Mutating an antibody against the HMA domain of HIPP26

The target was the HMA domain of heavy metal-associated isoprenylated plant protein 26 (HIPP26) from Arabidopsis thaliana.

Target sequence: LQTVEIKVKMDCEGCERKVRRSVEGMKGVSSVTLEPKAHKVTVVGYVDPNKVVARMSHRTGKKVE

Starting antibody Fv, with its heavy chain (HC) and light chain (LC) each numbered sequentially: VH: QVQLQQSGAELARPGASVKLSCKASGYTFTGYFINWVKQRTGQGLEWIGEIIPLSDTAYYNEKFKGKATLTADKSSSTAYMQLSSLTSEDSAVYFCTRGNEDDDYSESAYGYWGQGTLVTVSA VL: QAVVTQESALTTSPGETVTLTCRSSTGAVTTLDYANWVQEKPDHLFTGLIGGTSNRLPGVPARFSGSLIGDKAALTITGAQTEDEAIYFCALIFDSADVFGGGTKLTVL

Modelled complex:
Amino acid sequence: LQTVEIKVKMDCEGCERKVRRSVEGMKGVSSVTLEPKAHKVTVVGYVDPNKVVARMSHRTGKKVE
Amino acid sequence: QVQLQQSGAELARPGASVKLSCKASGYTFTGYFINWVKQRTGQGLEWIGEIIPLSDTAYYNEKFKGKATLTADKSSSTAYMQLSSLTSEDSAVYFCTRGNEDDDYSESAYGYWGQGTLVTVSA
Amino acid sequence: QAVVTQESALTTSPGETVTLTCRSSTGAVTTLDYANWVQEKPDHLFTGLIGGTSNRLPGVPARFSGSLIGDKAALTITGAQTEDEAIYFCALIFDSADVFGGGTKLTVL
């Protein structure tokens, strides 16, 4: 079980939706928590952190760390 | 085999509420979003919103905020949509849909469709 | 609110190649709009064809392909068949809402 913390800018509700959609359906994800004001997404699950970052970046078009 | 089985037709009076169901089978319910779509006779399709069963999080088309409420029951693999304060404008066929997010670079929101539920609102 | 525009009707013949298009009022369609294509046949029979611009869904015949052509998303049917007569909707997935086009009625004569 891993906890992946990701930095990504989410400055509107639509942006938050797109970010959540990018990872919520990934196989192995147990929970997704968004903290928009902190520009932070926390993904908990049996997941490869590199795949989570890559998927979020690809599907949102945003800079993801 | 992915199946989305929707509840039966509803006949309602103006001002009432109805709750439609969409029972999913053939896949892991919490792994996919469920969209709800409205089709009025002679008109196109409108996205109502989506429910994310894993987190029980819903996102709505602004036009349907206050009209539709989306929920999911993980234990029964069933998504629900409640329509409140019904008017004749709510008479339509309503569909639940599921996407396919099994590959790294695609997003299919409308791959699998329920059979639709007819809602008729009449005085 | 974004508007998604499709041809209202197209006519083709068996064996011909036909392309349906999907235009966004917000600008050029990109892969980040994740175009989906859906087929409607009589009695509200909806079948998903393409997701994420170009990814054919399981069980969809190979004659259906999705792409971006210029500013638009496109569904191409290579070698149309009589059973392809249907209404085809595109949907674009924007940040705050998904938006369907008005649908294209394809007639195969």

All the structures and binding outcomes here came from a model, and none was measured.

The first step mutated HC isoleucine 52 to phenylalanine. In this CDR-H2 position, the isoleucine had rested against target Arg20 and Glu24. Predicted affinity rose, and the mutant became the template, the best design so far and the basis for further mutations. The ring lay against target Glu24 and Gly25, while new salt bridges joined HC Asp104 to target Arg55 and LC Asp98 to target Arg21. A broad aromatic side chain probably covered this surface better.

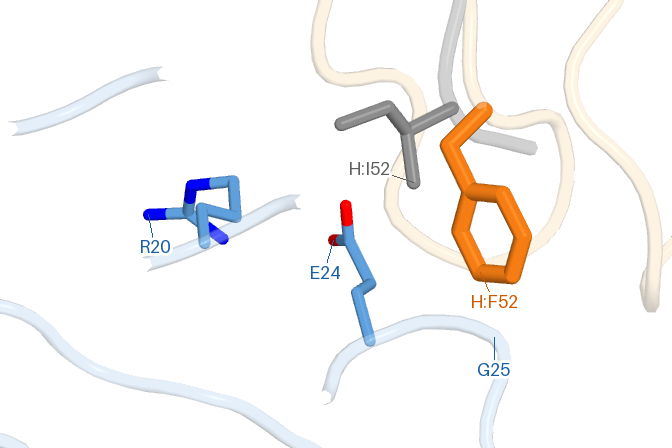
HC isoleucine 52 to phenylalanine beside target Arg20, Glu24 and Gly25, with the old side chain gray, the new one orange and target residues blue. The close-ups each come from a single predicted structure, whose polar contacts are dashed; the text goes by what most predictions agree on, which may be fewer bonds.

Next came HC phenylalanine 52 to valine, replacing the ring that touched target Glu24 and Gly25. By the model, this design was less likely to bind, and the template stood. Valine went back to target Arg20 and Glu24, much like the original isoleucine, and HC Asp104 lost its salt bridge. The short, branched side chain seemed to offer too little surface.

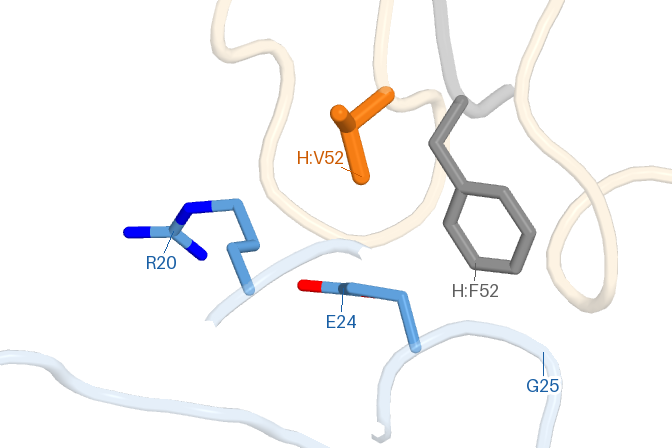
HC phenylalanine 52 to valine, with target Arg20, Glu24 and Gly25.

In CDR-H3, HC alanine 109 to leucine enlarged a residue that only grazed target Arg21. Predicted affinity held steady, so alanine stayed. Leucine did settle against Arg21, but other antibody residues already engaged that arginine, which may have left little to gain.

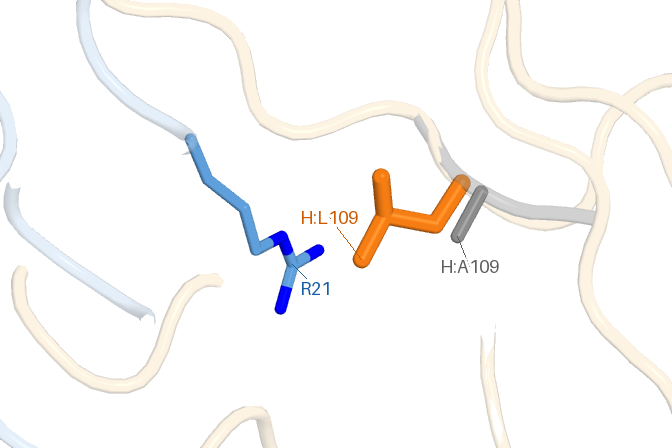
HC alanine 109 to leucine, with target Arg21.

The mutation of HC aspartate 104 to tyrosine, in the same loop, altered a residue that formed a salt bridge with target Arg55. The model saw essentially no change in affinity, and the template was retained. Tyrosine leaned on target Ala54 and Arg55, so the added packing may have offset the missing charge pair.

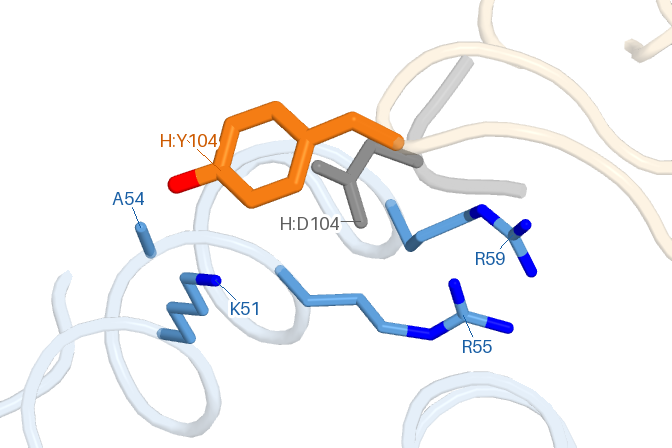
HC aspartate 104 to tyrosine, with target Lys51, Ala54, Arg55 and Arg59.

The following step combined HC phenylalanine 52 to isoleucine with HC alanine 58 to threonine. Phe52 had touched target Glu24 and Gly25, whereas Ala58 had no lasting contact. The pair was expected to reduce affinity and was dropped. Ile52 returned to target Arg20 and Glu24, and Thr58 found no partner. Nearby, HC Leu54 gained contact with Glu24, but HC Tyr59 lost both its packing and its hydrogen bond with Arg20. Losing the ring fitted the earlier results, although threonine could have contributed.

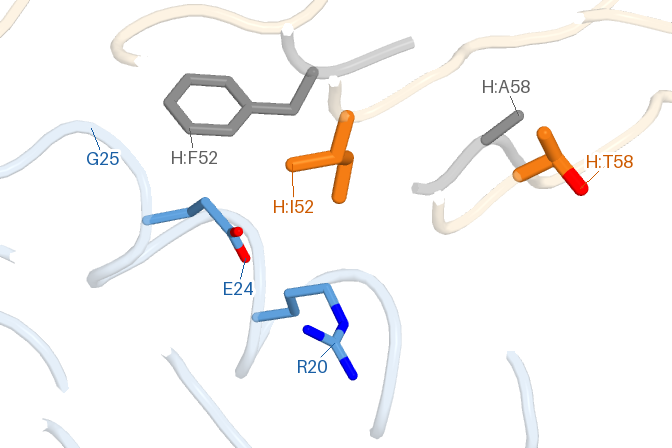
HC phenylalanine 52 to isoleucine and alanine 58 to threonine, with target Arg20, Glu24 and Gly25.

Back in CDR-H3, HC tyrosine 105 to aspartate replaced a ring lying against target His58. Computed affinity stayed level, and tyrosine was kept. The aspartate formed a salt bridge with target Arg59, but HC Asp103 lost its backbone hydrogen bond to that residue and HC Asp104 let go of target Arg55. This acidic loop appeared simply to trade one set of contacts for another.

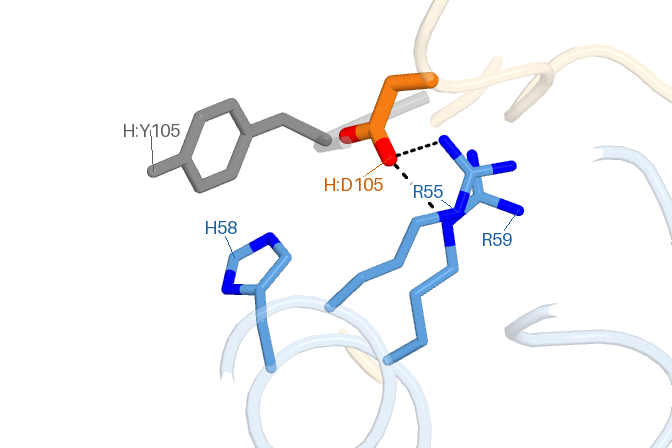
HC tyrosine 105 to aspartate, with the old binder overlaid on the new pose beside target Arg55, His58 and Arg59.

Another step took HC tyrosine 59 to methionine in CDR-H2. The tyrosine had packed against target Arg17 and Arg20 and hydrogen-bonded to the latter. Predicted affinity fell, leaving the template as it was. Methionine touched target Glu13 and Arg17 but no longer held Arg20, and LC Asp98 lost its salt bridge to target Arg21. A flexible, nonpolar chain presumably could not replace a flat ring with a hydrogen-bonding tip.

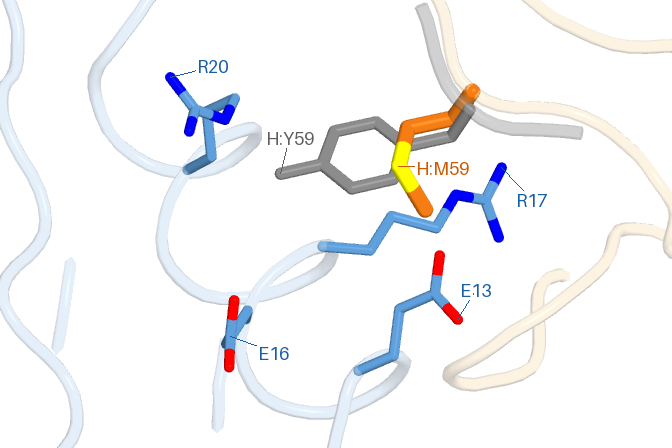
HC tyrosine 59 to methionine, with target Glu13, Glu16, Arg17 and Arg20.

With HC phenylalanine 52 to asparagine, a polar side chain took the place of the ring on target Glu24 and Gly25. The model rated this mutant less likely to bind, and it was set aside. Asn52 touched and hydrogen-bonded to Glu24, and HC Phe33 also reached that residue, while the bridge from LC Asp98 to target Arg21 disappeared. Along with valine and isoleucine, asparagine suggested that a ring's breadth mattered here, even more than a hydrogen bond.

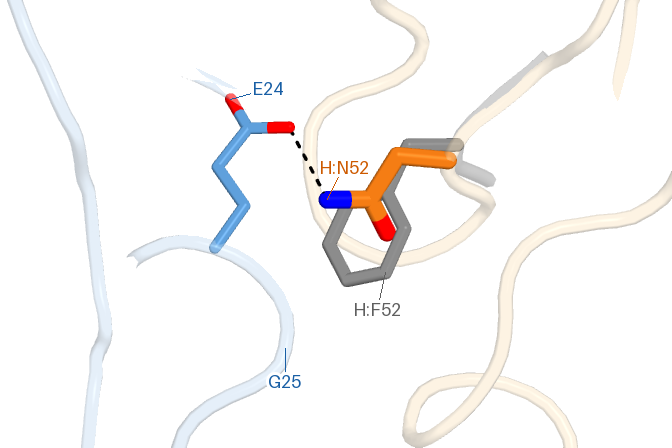
HC phenylalanine 52 to asparagine, with target Glu24 and Gly25.

In CDR-H1, HC phenylalanine 33 to glutamine changed a residue that sat against target Arg21. This was expected to enhance affinity, and the design became the new template. Glutamine hardly reached Arg21, but its neighbors rearranged. HC Phe52 left target Gly25 and picked up Arg20 and Arg21, and HC Glu50 packed against target Arg17, although LC Leu32 lost its contacts with target Lys18 and Gly61. Removing one ring may have given the other room to settle on the arginines.

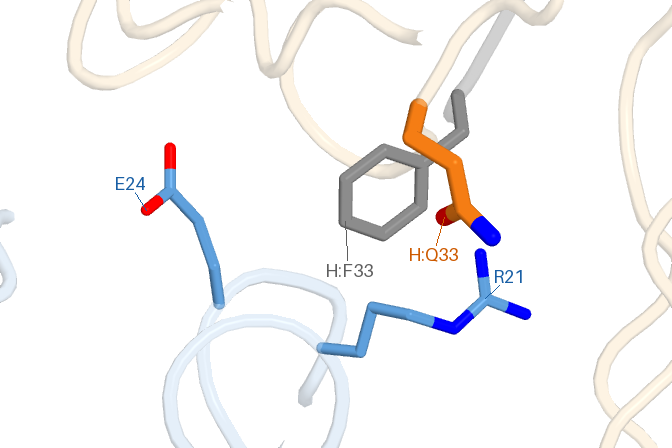
HC phenylalanine 33 to glutamine, with target Arg21 and Glu24.

Then came HC tyrosine 59 to aspartate. In this template, the tyrosine touched target Glu13, Arg17 and Arg20 and still hydrogen-bonded to Arg20. Modelled affinity fell, so the mutation was discarded. Aspartate touched Arg17 and formed a salt bridge with Arg20, and HC Asp102 gained one with target Arg55. However, HC Ser55 lost hydrogen bonds to target Arg20 and Glu24, and HC Lys65 lost its bridge to Glu13. The new charge pairs apparently could not repay the loss of the ring and the contacts around it.

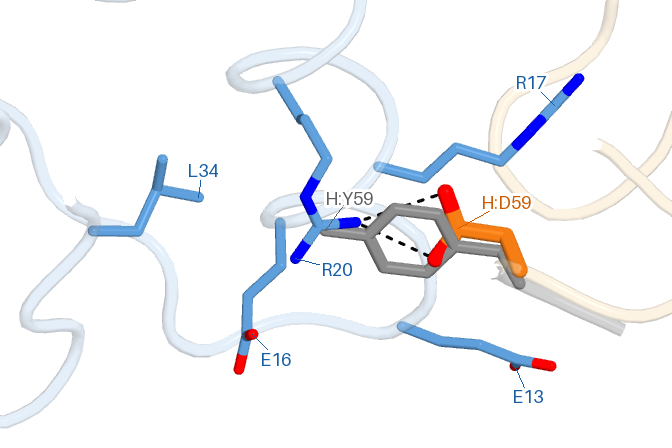
HC tyrosine 59 to aspartate, with target Glu13, Glu16, Arg17 and Arg20.

A step in CDR-L3 paired LC aspartate 95 to serine with LC alanine 97 to proline. Asp95 had touched target Gly14, made a backbone hydrogen bond to Arg17 and formed a salt bridge with Lys18, while Ala97 only brushed Arg17. Predicted affinity rose, and both mutations entered the template. Ser95 kept the Gly14 and Arg17 contacts without the salt bridge, and Pro97 made no steady contact. HC Asp102 gained a bridge to target Arg55, while HC Glu50 stopped packing against Arg17. These contacts did not clearly explain the gain. Proline might have stiffened the loop, but neither mutation was tested alone.

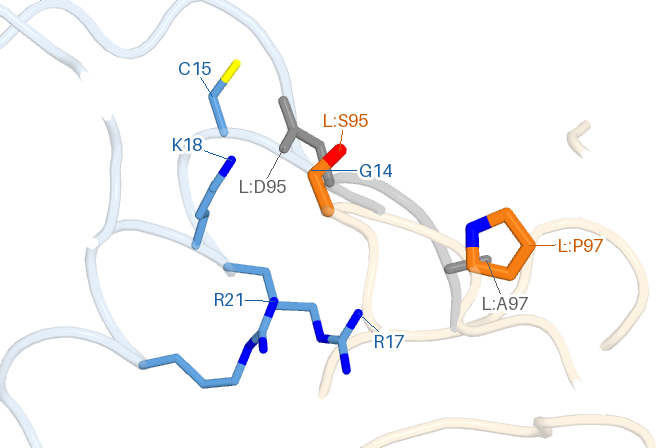
LC aspartate 95 to serine and alanine 97 to proline, with target Gly14, Arg17, Lys18 and Arg21.

The mutation of HC tyrosine 59 to glutamate replaced a ring that now spanned target Glu13, Glu16, Arg17 and Arg20, with its hydrogen bond to Arg20 intact. Predicted affinity fell sharply, and tyrosine remained. Glutamate touched only Arg17. HC Lys65 again lost its bridge to Glu13, and HC Glu62 ended up near that same acidic residue. All three replacements had given up the ring's packing on Arg20, and repulsion between like charges probably added to the cost here.

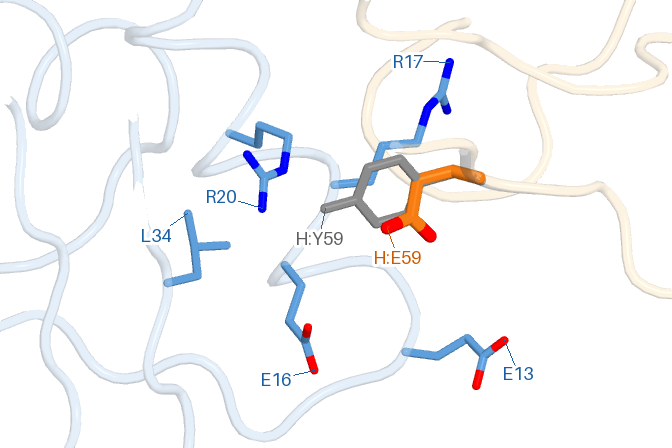
HC tyrosine 59 to glutamate, with target Glu13, Glu16, Arg17 and Arg20.

Close by in CDR-H2, HC threonine 57 to valine altered a residue resting on target Arg20. The model found the mutant about as likely to bind as the template, which stood. Valine has nearly the same shape and made the same contact, suggesting that the threonine's hydroxyl contributed little.

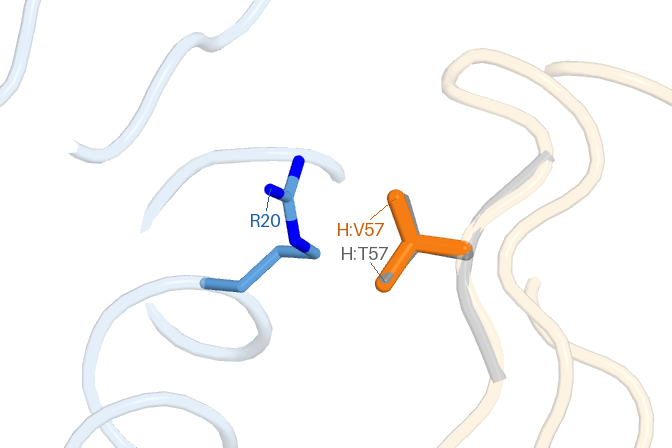
HC threonine 57 to valine, with target Arg20.

In CDR-L2, LC leucine 57 to isoleucine involved a residue with no persistent target contact. Predicted affinity was essentially unchanged, and leucine stayed. Isoleucine also remained clear of the target, which probably explained the lack of effect.

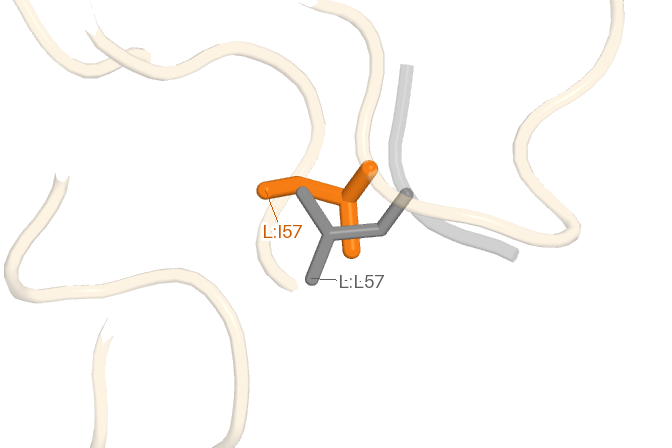
LC leucine 57 to isoleucine, with no target residue near enough to show.

Next, HC serine 108 to threonine added a methyl group to a CDR-H3 residue that did not steadily touch the target. The computed affinity was about the same, so the mutation was not carried forward. Threonine found no partner either, despite belonging to a loop that made many contacts.

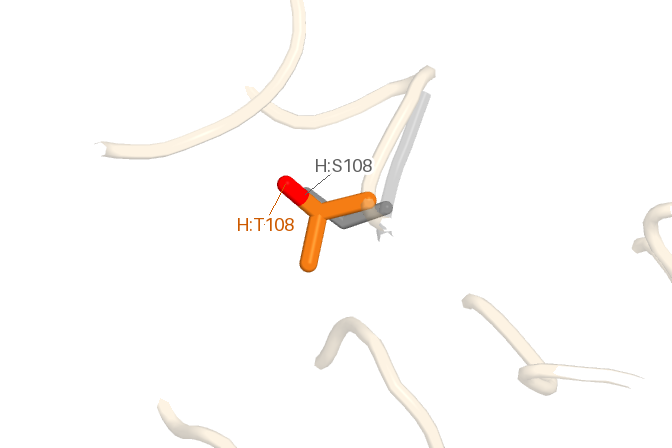
HC serine 108 to threonine, with no target residue close enough to draw.

A further step joined HC leucine 54 to tyrosine with HC aspartate 103 to serine. Leu54 had lain against target Glu24 and Ser30, and Asp103 had made a backbone hydrogen bond to target Arg59. Together they were expected to reduce affinity, and neither was kept. Tyr54 left Glu24 for target Ser30 and Ser31, hydrogen-bonding to the Ser30 backbone, while Ser103 preserved the bond to Arg59. Either the lost Glu24 contact or the removal of an acid near the target's arginines could have been responsible.

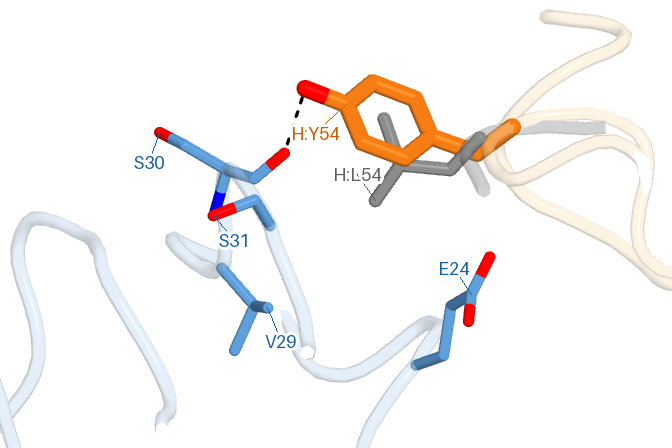
HC leucine 54 to tyrosine, with target Glu24, Val29, Ser30 and Ser31.

In CDR-L1, LC tyrosine 34 to phenylalanine removed the hydroxyl from a residue that by then scarcely touched target Arg59. Predicted affinity showed no real change, and the template was retained. Phenylalanine packed against Arg59, but neither that contact nor the hydroxyl seemed to count for much.

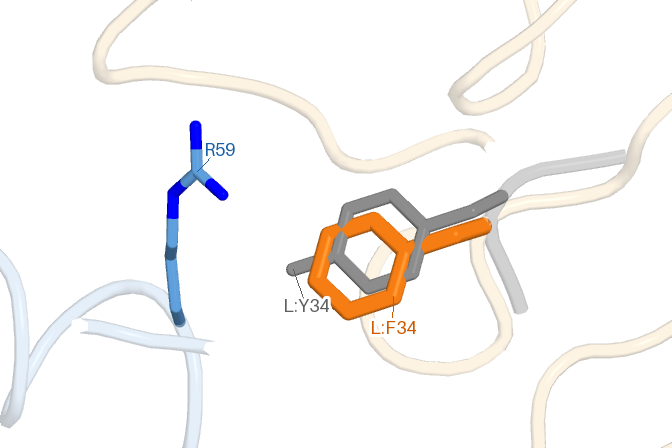
LC tyrosine 34 to phenylalanine, with target Arg59.

The best design overall carried HC isoleucine 52 to phenylalanine, HC phenylalanine 33 to glutamine, LC aspartate 95 to serine and LC alanine 97 to proline. By the model, it was far more likely to bind than the starting antibody, and its interface was predicted with confidence.

Final sequences: VH: QVQLQQSGAELARPGASVKLSCKASGYTFTGYQINWVKQRTGQGLEWIGEIFPLSDTAYYNEKFKGKATLTADKSSSTAYMQLSSLTSEDSAVYFCTRGNEDDDYSESAYGYWGQGTLVTVSA VL: QAVVTQESALTTSPGETVTLTCRSSTGAVTTLDYANWVQEKPDHLFTGLIGGTSNRLPGVPARFSGSLIGDKAALTITGAQTEDEAIYFCALIFSSPDVFGGGTKLTVL

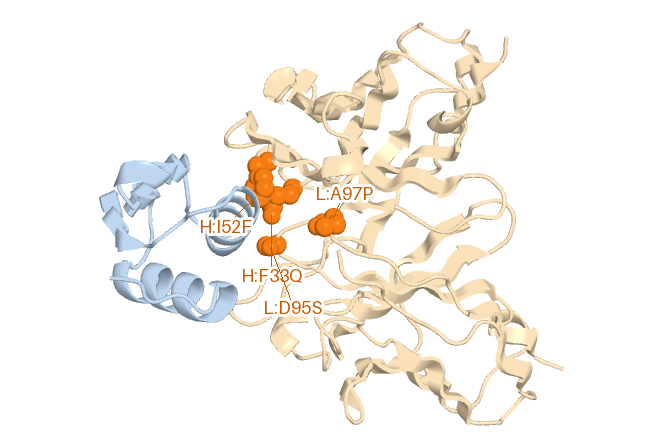
The whole final complex, with the target pale blue, the antibody pale orange and the side chains that differ from the start as orange spheres.

The predictions favored aromatic rings along the target helix bearing Arg17, Arg20 and Arg21. HC 52 did best with phenylalanine, which finally covered Arg20, Arg21 and Glu24, and HC 59 with tyrosine, which stretched from Glu13 to Arg20. Beside Phe52, glutamine was preferred to a second ring at HC 33. Serine at LC 95 and proline at LC 97 were favored as a pair.

Charged and polar residues surrounded those rings. HC Glu50 paired with target Arg17 and Arg21, LC Asp98 with Arg17, and HC Lys65 with Glu13, while HC Ser55 hydrogen-bonded to Arg20 and Glu24. In CDR-H3, Asp102, Asp104 and Glu107 met target Arg55 and Arg59, though Asp104 proved replaceable and another acid at 105 brought no predicted benefit.

The model argued against smaller side chains at HC 52 and against giving up the tyrosine at HC 59, especially for glutamate near target Glu13 and Glu16. Even on this arginine-rich surface, the predictions favored keeping well-placed rings over trading them for a new salt bridge or hydrogen bond.